Scientist: How does a nanobody grip a surface where small hydrophobic side chains lie among charged ones, without burying a polar group that has no partner? That is the problem at this site on a thymidylate kinase-like domain-containing protein from Micrococcaceae.

The target sequence is: MITTEITQRPVHHPKALRFSGTLIVLGIDGSGKSTAVAALVHALKQEDVLAQRVANPAARKWLNHRVANSRFEISRATQDGIESIFRLFNVARNTIKASLFSGVTVMDRHVACQLALRQVRGLPQGRFFLWLALACAKDADVVVLDVGADTAYSRIQQRGEDTETKEFLEASRNAYLEMAARHKWTVISSAQRVDGVVDELLAVLDK

The starting nanobody is: EVQLVESGGGLVQAGGSLRLSCVASGITLKNRVMAWYRQPPGNERDWVATIIDSTTSYADSVKGRFTVSRDNAKNTLYLQMNSLEPEDTATYYCWDLYLNIWGQGTLVTVSS

Modelled complex:
């Protein structure tokens, strides 16, 4: 009893954390991914661990806006192609950046995000993208932050981001969880406080 | 204490069927994300099937032959395996994705 209470107090303990490496954080919109990544990087720096955050966007929000404001009709396959190019460029650049960095690199999204999106859109997954995801992530830890689609939707609505339906969020969530099961990626609930999510992310790094 | 206990394994001839059960205690299986894995002799654990709420997905090697289901009243996860092949010989595990806990496994042997 007394030991449990002592370990619950904020005590700054040195941990055997990795001095280099890559953590890839995946999850649907509204899963708290960006908040958790930012909080993790802050926590690492407080432990005197070199850390950087990089993002691998596909410019999906920007592209959706351009399509909505134009008279052009763009197929799902064409949109996927454009997004894939943006994602691949950013992943390639950030993989090089991570290889040159002596600390921990935390990646917000990766090639797997486009694979999940292809599944939701009914597009072929692509053996090249699977190969590339595996190649770029072979020495990285991959984590999926998960929250129920209703909760994610409510979070998005609260922020004024209303471009995604509950059905899209549910399908995207299922795609991420299926990949996590298939590839044995760690799943962390983001239905808890951000401190709890950060503690679980630190545990992934401290293996 | 959370436990997952697999049962229903055994020896079956090729083309036969088995139903595996995974009884949970310490947690309620309703709406949890659960998976079945298998470990062939001398190999790593391979993913078999996943159930997310009411949605199911399957590995290509078992699609159309295996069915995962959940009985919330009995707090039990099932794997119905039909048209079994010798390549399906493995120890089968149920797995909770969030808690990252495994059962002890149940051995399935498919003879030719």
């Amino acid at each position: 009893m007394i030991t449990t209470e002592i370990t619950q107090r904020p005590v700054h303990h040195p941990k055997a954390l990795r001095f280099s490496g890559t953590l890839i954080v995946l999850g649907i919109d509204g899963s708290g991914k960006s908040t958790a990544v930012a909080a993790l990087v802050h926590a690492l720096k407080q432990e005197d661990v070199l850390a950087q955050r990089v993002a691998n966007p596909a410019a999906r929000k920007w592209l959706n806006h351009r399509v909505a404001n134009s008279r052009f009709e763009i197929s799902r396959a064409t949109q996927d192609g454009i997004e894939s190019i943006f994602r691949l460029f950013n992943v390639a650049r950030n993989t090089i950046k991570a290889s040159l960095f002596s600390g921990v690199t935390v990646m917000d999204r990766h090639v797997a995000c486009q694979l999940a999106l292809r599944q939701v859109r009914g597009l072929p997954q692509g053996r090249f993208f699977l190969w590339l995801a595996l190649a770029c992530a072979k020495d990285a830890d991959v984590v999926v932050l998960d929250v129920g689609a209703d909760t994610a939707y409510s979070r998005i609505q609260q922020r004024g981001e209303d471009t995604e339906t509950k059905e899209f969020l549910e399908a995207s969530r299922n795609a991420y969880l299926e990949m996590a099961a298939r590839h044995k990626w760690t799943v962390i609930s983001s239905a808890q406080r951000v401190d709890g999510v950060v503690d679980e992310l630190l545990a992934v790094l401290d293996k | 204490e959370v436990q997952l206990v697999e049962s229903g394994g055994g020896l079956v001839q090729a083309g036969g069927s088995l139903r595996l059960s995974c009884v949970a205690s310490g947690i309620t299986l309703k709406n949890r994300v659960m998976a079945w894995y298998r470990q062939p002799p001398g190999n790593e654990r391979d993913w078999v099937a996943t159930i997310i709420d009411s949605t199911t997905s399957y590995a290509d090697s078992v699609k159309g032959r295996f069915t995962v289901s959940r009985d919330n009243a009995k707090n039990t996860l099932y794997l119905q395996m039909n048209s079994l092949e010798p390549e399906d010989t493995a120890t089968y595990y149920c797995w909770d994705l969030y808690l990252n806990i495994w059962g002890q496994g149940t051995l399935v042997t498919v003879s030719s």

Colleague: Every structure and binding effect here is a prediction, not a measurement. Numbering runs sequentially along each chain, with no antibody scheme. The site centers on a target helix bearing Asn174, Leu177, Glu178 and Ala181, with Lys184 in a loop and Asp146 and Val187 on strands. The binder meets it with framework residues as well as its CDR loops.

Scientist: The first round changes the binder's Leu97 to Val, in CDR3. What happens?

Colleague: Predicted affinity rises sharply, and this becomes the best design so far. Both side chains rest against the target's Ala181 and Val187, but the surroundings shift. Binder Tyr37 gains a hydrogen bond to the backbone of target Arg182, and binder Trp95 reaches Ala181 and Lys184. Binder Arg45 loses its backbone hydrogen bond to Lys184, and Trp47 leaves Ala181. The shorter side chain may let the whole face settle more comfortably.

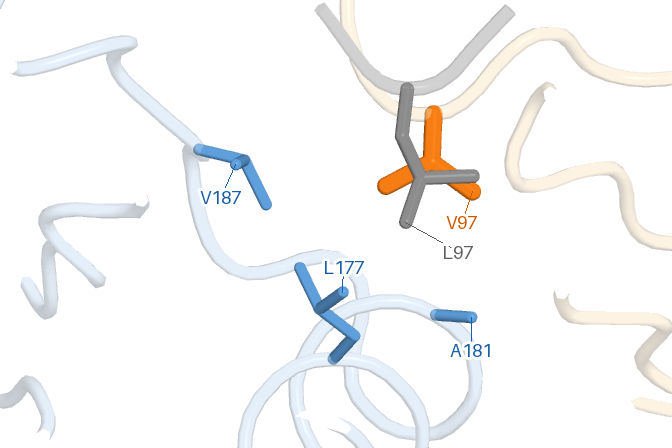
Leu97 to Val near Leu177, Ala181 and Val187, with the old side chain gray, the new one orange and target residues blue. Dashes in these pictures mark polar contacts in a single prediction; a bond that most other predictions lack is treated as absent in the text.

Scientist: Keeping Val97, what about Ile52 to Val in CDR2?

Colleague: It ranks about the same, so Ile52 stays. Valine lies against the target's Asn174, Leu177 and Glu178 just as isoleucine does, suggesting that the extra carbon adds little.

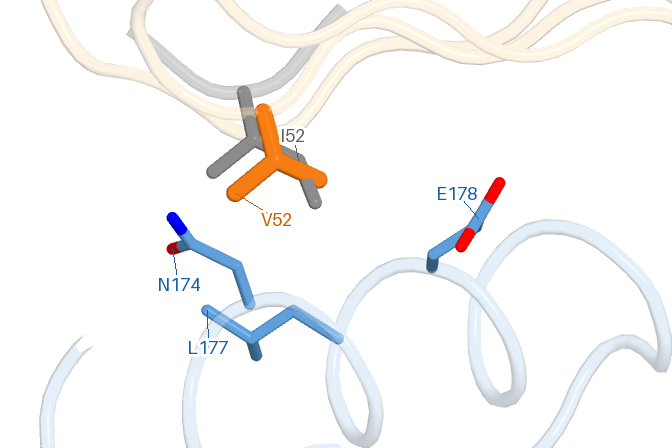
Ile52 to Val beside the target's Asn174, Leu177 and Glu178.

Scientist: And Thr50 to Lys, also in CDR2?

Colleague: That is far less likely to bind, by the model, and is dropped. Threonine sits against the target's Ala181, while the lysine variant cannot be placed reliably. A long, charged side chain probably has no room so near the helix.

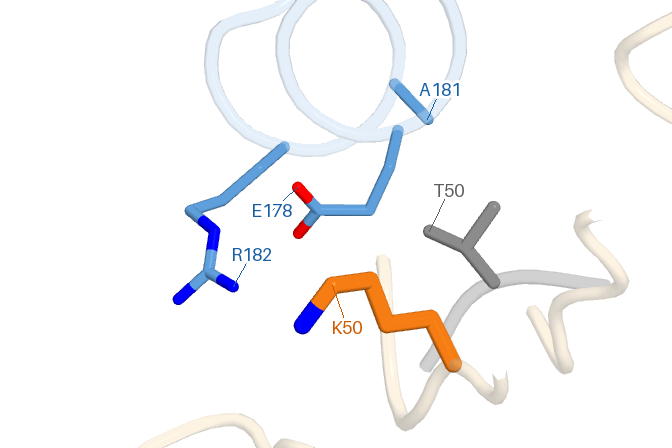
Thr50 to Lys near the target's Glu178, Ala181 and Arg182.

Scientist: How does Ala35 to Val, in CDR1, fare?

Colleague: It ranks worse, so alanine stays. Alanine only grazes the target's Ala181, and valine makes fuller contact. However, binder Val97 loses Ala181, and binder Tyr98 loses the target's Ser189. Added bulk here seems to prop its neighbors away.

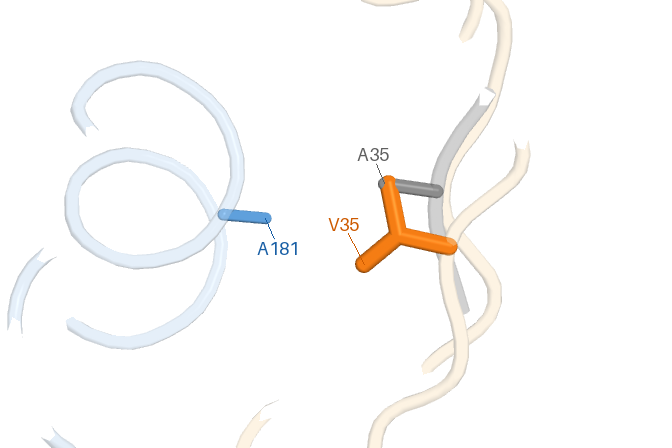
Ala35 to Val opposite the target's Ala181.

Scientist: What does Ile52 to Met do?

Colleague: Predicted affinity falls, and the replacement is not kept. Methionine meets the same Asn174, Leu177 and Glu178 on the target, while binder Tyr98 slips off Ser189. The contacts explain little, though a longer, flexible chain may fit less snugly than a branched one.

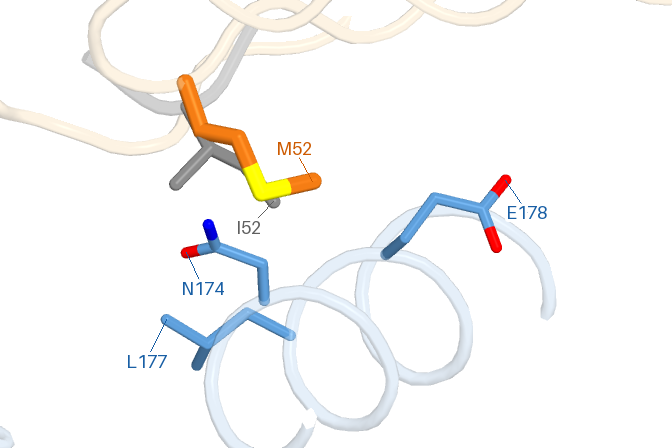
Ile52 to Met alongside the target's Asn174, Leu177 and Glu178.

Scientist: In CDR3, what about Tyr98 to Phe?

Colleague: It is computed to be strongly unfavorable, so tyrosine stays. Tyrosine hydrogen-bonds to the target's Asp146 and touches it, Val187 and Ser189. Phenylalanine still lies against Asp146 and Val187 and trades Ser189 for Leu177, but has no hydroxyl to donate a hydrogen bond. That probably leaves a carboxylate partly covered and short of a partner.

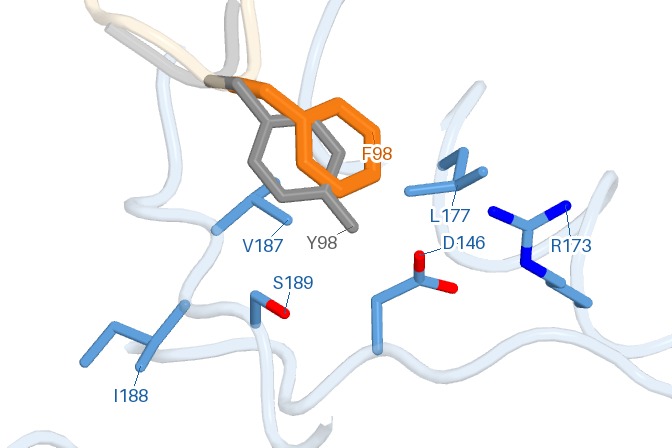
Tyr98 to Phe among target residues including Asp146, Leu177, Val187 and Ser189.

Scientist: And Tyr98 to His?

Colleague: This ranks better and becomes the best design so far. Histidine keeps the hydrogen bond to the target's Asp146, with its smaller ring against Leu177 and Val187. Like phenylalanine, it gives up Ser189 and gains Leu177, so the hydrogen bond is the likeliest reason their outcomes differ.

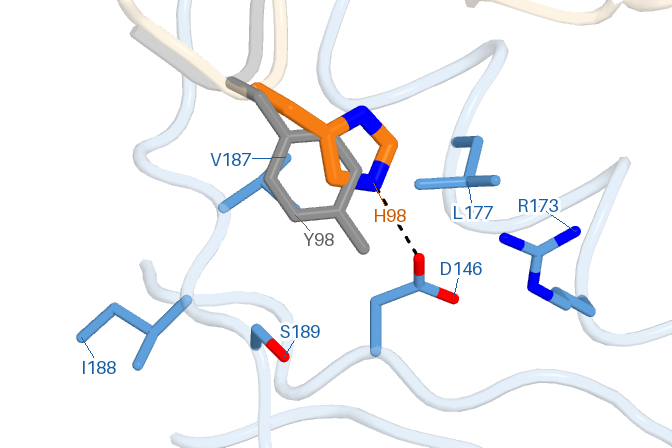
Tyr98 to His near the target's Asp146, Leu177, Val187 and Ser189.

Scientist: With Val97 and His98 in place, the next round pairs Asp53 to Pro with Ser57 to Leu, both in CDR2. The result?

Colleague: The pair ranks far worse and is discarded. Beforehand, Asp53 sits near the like charge of the target's Glu170, and Ser57 hydrogen-bonds to its Glu178. Afterward, the model finds no dependable arrangement. Proline could distort the loop, and leucine cannot make serine's bond, but their effects cannot be separated.

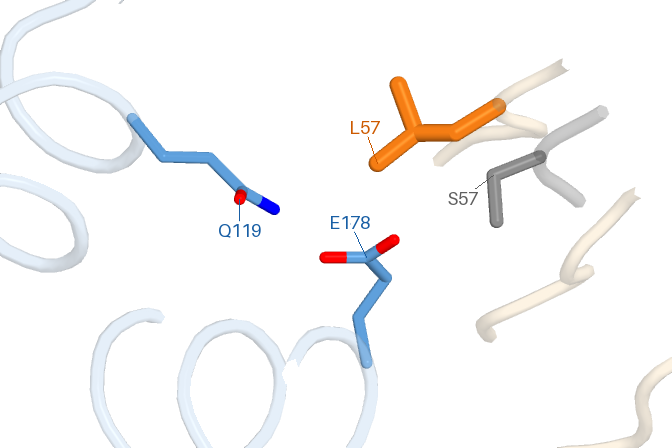
Ser57 to Leu, one of the paired replacements, near the target's Gln119 and Glu178.

Scientist: Does Ile52 to Val behave differently now that His98 is present?

Colleague: Predicted affinity is again essentially unchanged, and Ile52 remains. Valine keeps the target's Asn174 and Glu178 but lets go of Leu177, while binder Thr50 picks up Glu178. These small shifts may cancel.

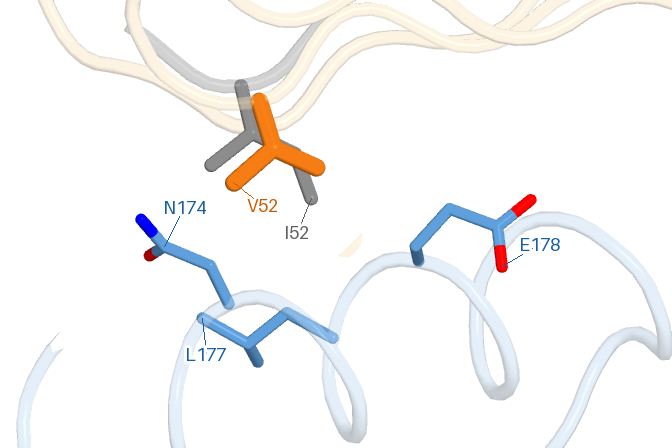
Ile52 to Val with the target's Asn174, Leu177 and Glu178.

Scientist: What about Val33 to Tyr, in CDR1?

Colleague: By the model, binding becomes much less likely, so valine stays. Both residues touch the target's Leu177, and tyrosine even adds a hydrogen bond to Asn174. The contacts don't account for the decline; perhaps the large ring is awkward to accommodate against the helix.

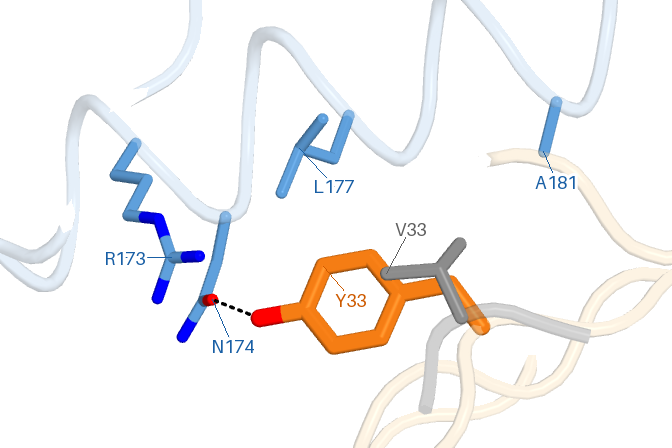
Val33 to Tyr near the target's Arg173, Asn174, Leu177 and Ala181.

Scientist: How about Ile52 to Arg?

Colleague: It is computed to be highly unfavorable and is set aside. Isoleucine covers the target's Asn174, Leu177 and Glu178, whereas the arginine variant has no trustworthy placement. Despite the nearby acid, this spot seems to suit compact hydrophobic residues, which also fits the valine and methionine results.

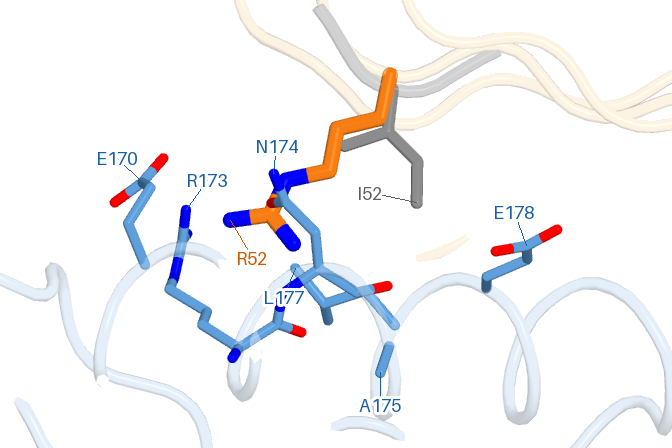
Ile52 to Arg, laid onto the earlier design's pose, near target residues including Asn174, Leu177 and Glu178.

Scientist: And Ser57 to Arg?

Colleague: Predicted affinity drops steeply, so serine is retained. Its hydrogen bond to the target's Glu178 gives way to a salt bridge, with arginine lying against that residue. The contacts alone don't explain the loss. Possibly the cost of stripping water from both charges and ordering a long side chain outweighs their attraction.

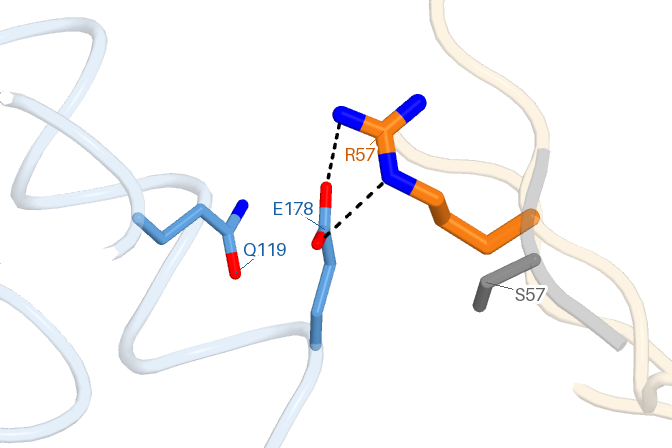
Ser57 to Arg near the target's Gln119 and Glu178.

Scientist: What comes of Ser57 to Asn together with Val97 to Pro?

Colleague: That combination ranks far worse and is not carried forward. Serine's bond to the target's Glu178 and valine's contacts with Ala181 and Val187 are both at stake, and the modelled complex becomes too uncertain to read. Proline may reshape CDR3, or asparagine may fit poorly, or both.

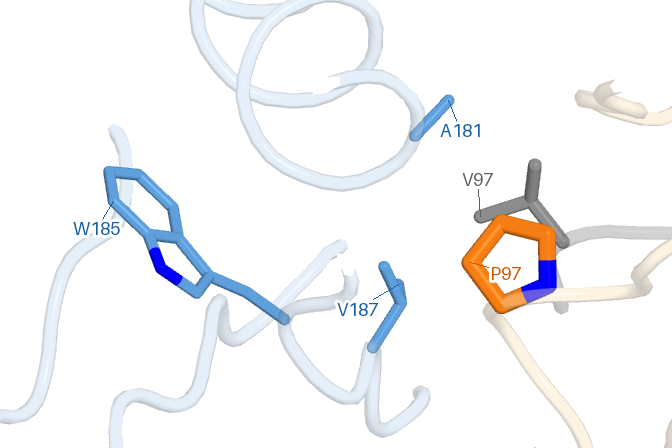
Val97 to Pro, one of the paired replacements, by the target's Ala181, Trp185 and Val187.

Scientist: And Ala35 to Leu with Asp53 to Asn?

Colleague: The model makes this far less likely to bind, and neither is kept. Ala35 originally skims the target's Ala181, and Asp53 lies near its Glu170; the variant yields no convincing complex. Crowding by leucine would fit the earlier valine result, but this round does not isolate it.

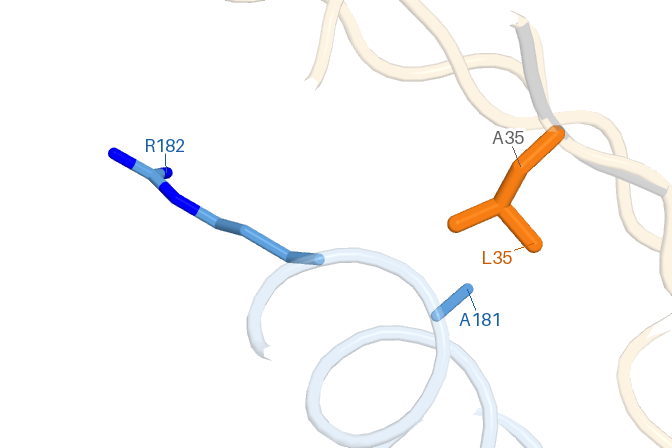
Ala35 to Leu, laid onto the earlier design's pose, near the target's Ala181 and Arg182.

Scientist: What about Ser57 to Glu plus His98 to Asp?

Colleague: Together they are computed to be very unfavorable, so both are dropped. Serine and histidine hydrogen-bond to the target's Glu178 and Asp146, respectively, and without them the model cannot position the binder with confidence. Each replacement would set an acid opposite an acid, so repulsion is plausible at either site.

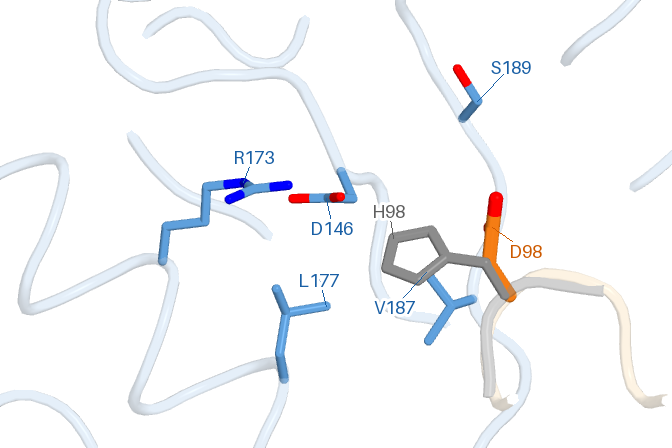
His98 to Asp, laid onto the earlier design's pose, near the target's Asp146, Leu177 and Val187.

Scientist: The next round combines Thr50 to Ser with Ile52 to Val. How does it do?

Colleague: Predicted affinity rises, making this the best design so far, with both replacements kept. Serine only brushes the target's Ala181, where threonine rested against it, and valine maintains contact with Asn174, Leu177 and Glu178. Since Val52 alone made little difference, the gain seems to need Ser50, though serine may depend on its smaller neighbor. Less bulk could let the helix sit more easily.

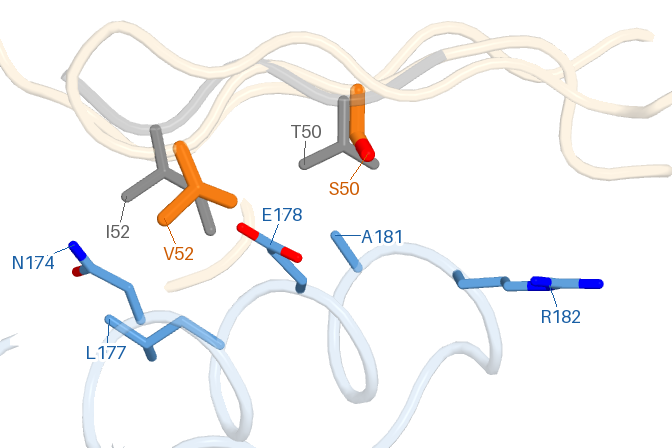
Thr50 to Ser and Ile52 to Val along the target's Asn174, Leu177, Glu178, Ala181 and Arg182.

Scientist: On that design, what does Asp53 to Asn do by itself?

Colleague: The ranking hardly moves, so Asp53 stays. Asparagine removes the like charge near the target's Glu170 and hydrogen-bonds to Asn174. Water may already soften that repulsion and compete with the new bond. This also points toward Leu35 as the trouble in the earlier pair, although the background differs.

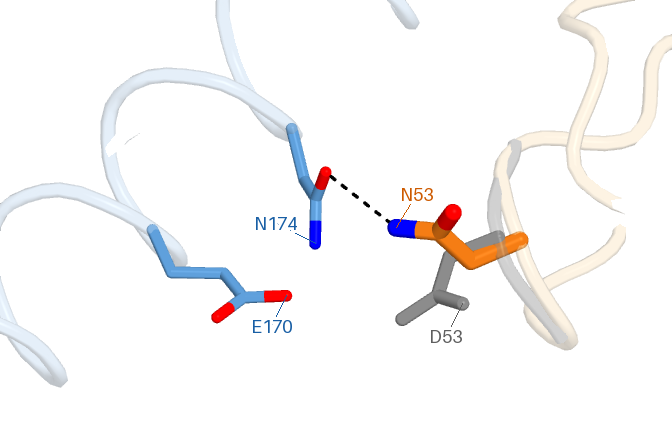
Asp53 to Asn near the target's Glu170 and Asn174.

Scientist: And Val97 to Ile?

Colleague: It is computed to be roughly neutral, and valine remains. Isoleucine keeps the target's Ala181 and Val187 and adds Ala180. It has leucine's size but branches near the backbone like valine, so shape may matter more here than volume, though leucine was assessed in an earlier design.

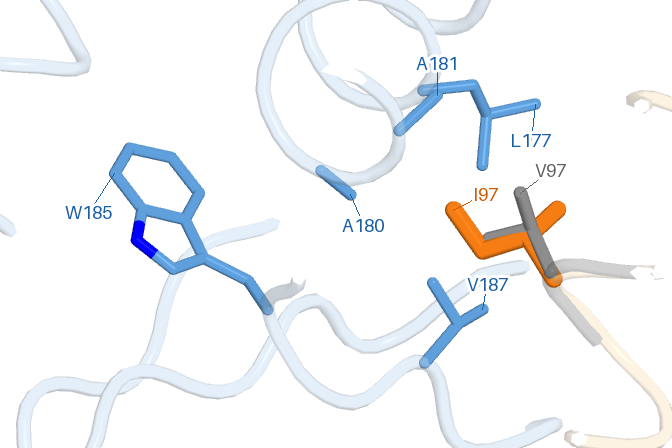
Val97 to Ile among the target's Leu177, Ala180, Ala181, Trp185 and Val187.

Scientist: Which design comes out best overall?

Colleague: The one carrying Thr50 to Ser, Ile52 to Val, Leu97 to Val and Tyr98 to His. It ranks far better than the start and has a confidently predicted interface, though whether it really binds is unknown.

Its sequence is: EVQLVESGGGLVQAGGSLRLSCVASGITLKNRVMAWYRQPPGNERDWVASIVDSTTSYADSVKGRFTVSRDNAKNTLYLQMNSLEPEDTATYYCWDVHLNIWGQGTLVTVSS

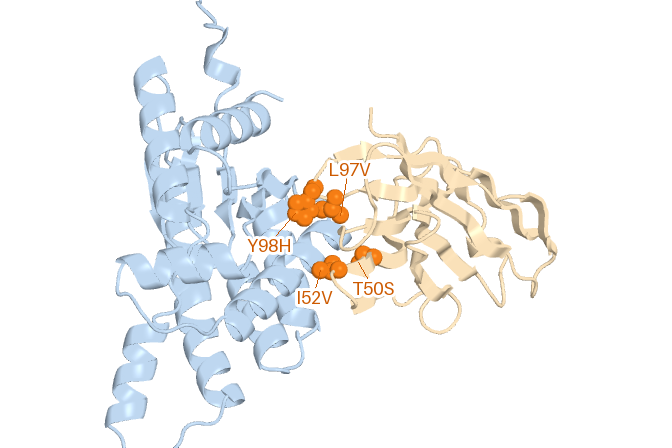
The whole final complex, with the target pale blue, the binder pale orange and the side chains that differ from the start as orange spheres.

Scientist: So what does this target want from a binder?

Colleague: The predictions favor compact side chains against its helix. Binder position 97 suits valine or isoleucine over the target's Ala181 and Val187. Position 52 accepts the same pair along Asn174, Leu177 and Glu178, and Val33 covers Leu177. Facing Ala181, small residues do best: alanine at 35 and, alongside Val52, serine at 50.

The target's acids appear to want modest hydrogen-bond donors, with binder His98 for Asp146 and Ser57 for Glu178. Position 53 tolerates aspartate or asparagine. Binder Tyr37 bonds to the target backbone at Ala181, Arg182 and Lys184, while Trp47 meets Arg182, and Trp95 and Trp102 meet Lys184. Those aromatics help form the modelled interface, but were never varied.

The predictions argue against extra bulk at 33 and 35, long side chains at 50, 52 and 57, and a ring at 98 that cannot donate a hydrogen bond. Prolines, and acids placed opposite Asp146 or Glu178, are suspect too, though they appear only in paired replacements. Above all, a close fit seems to count for more than an added contact.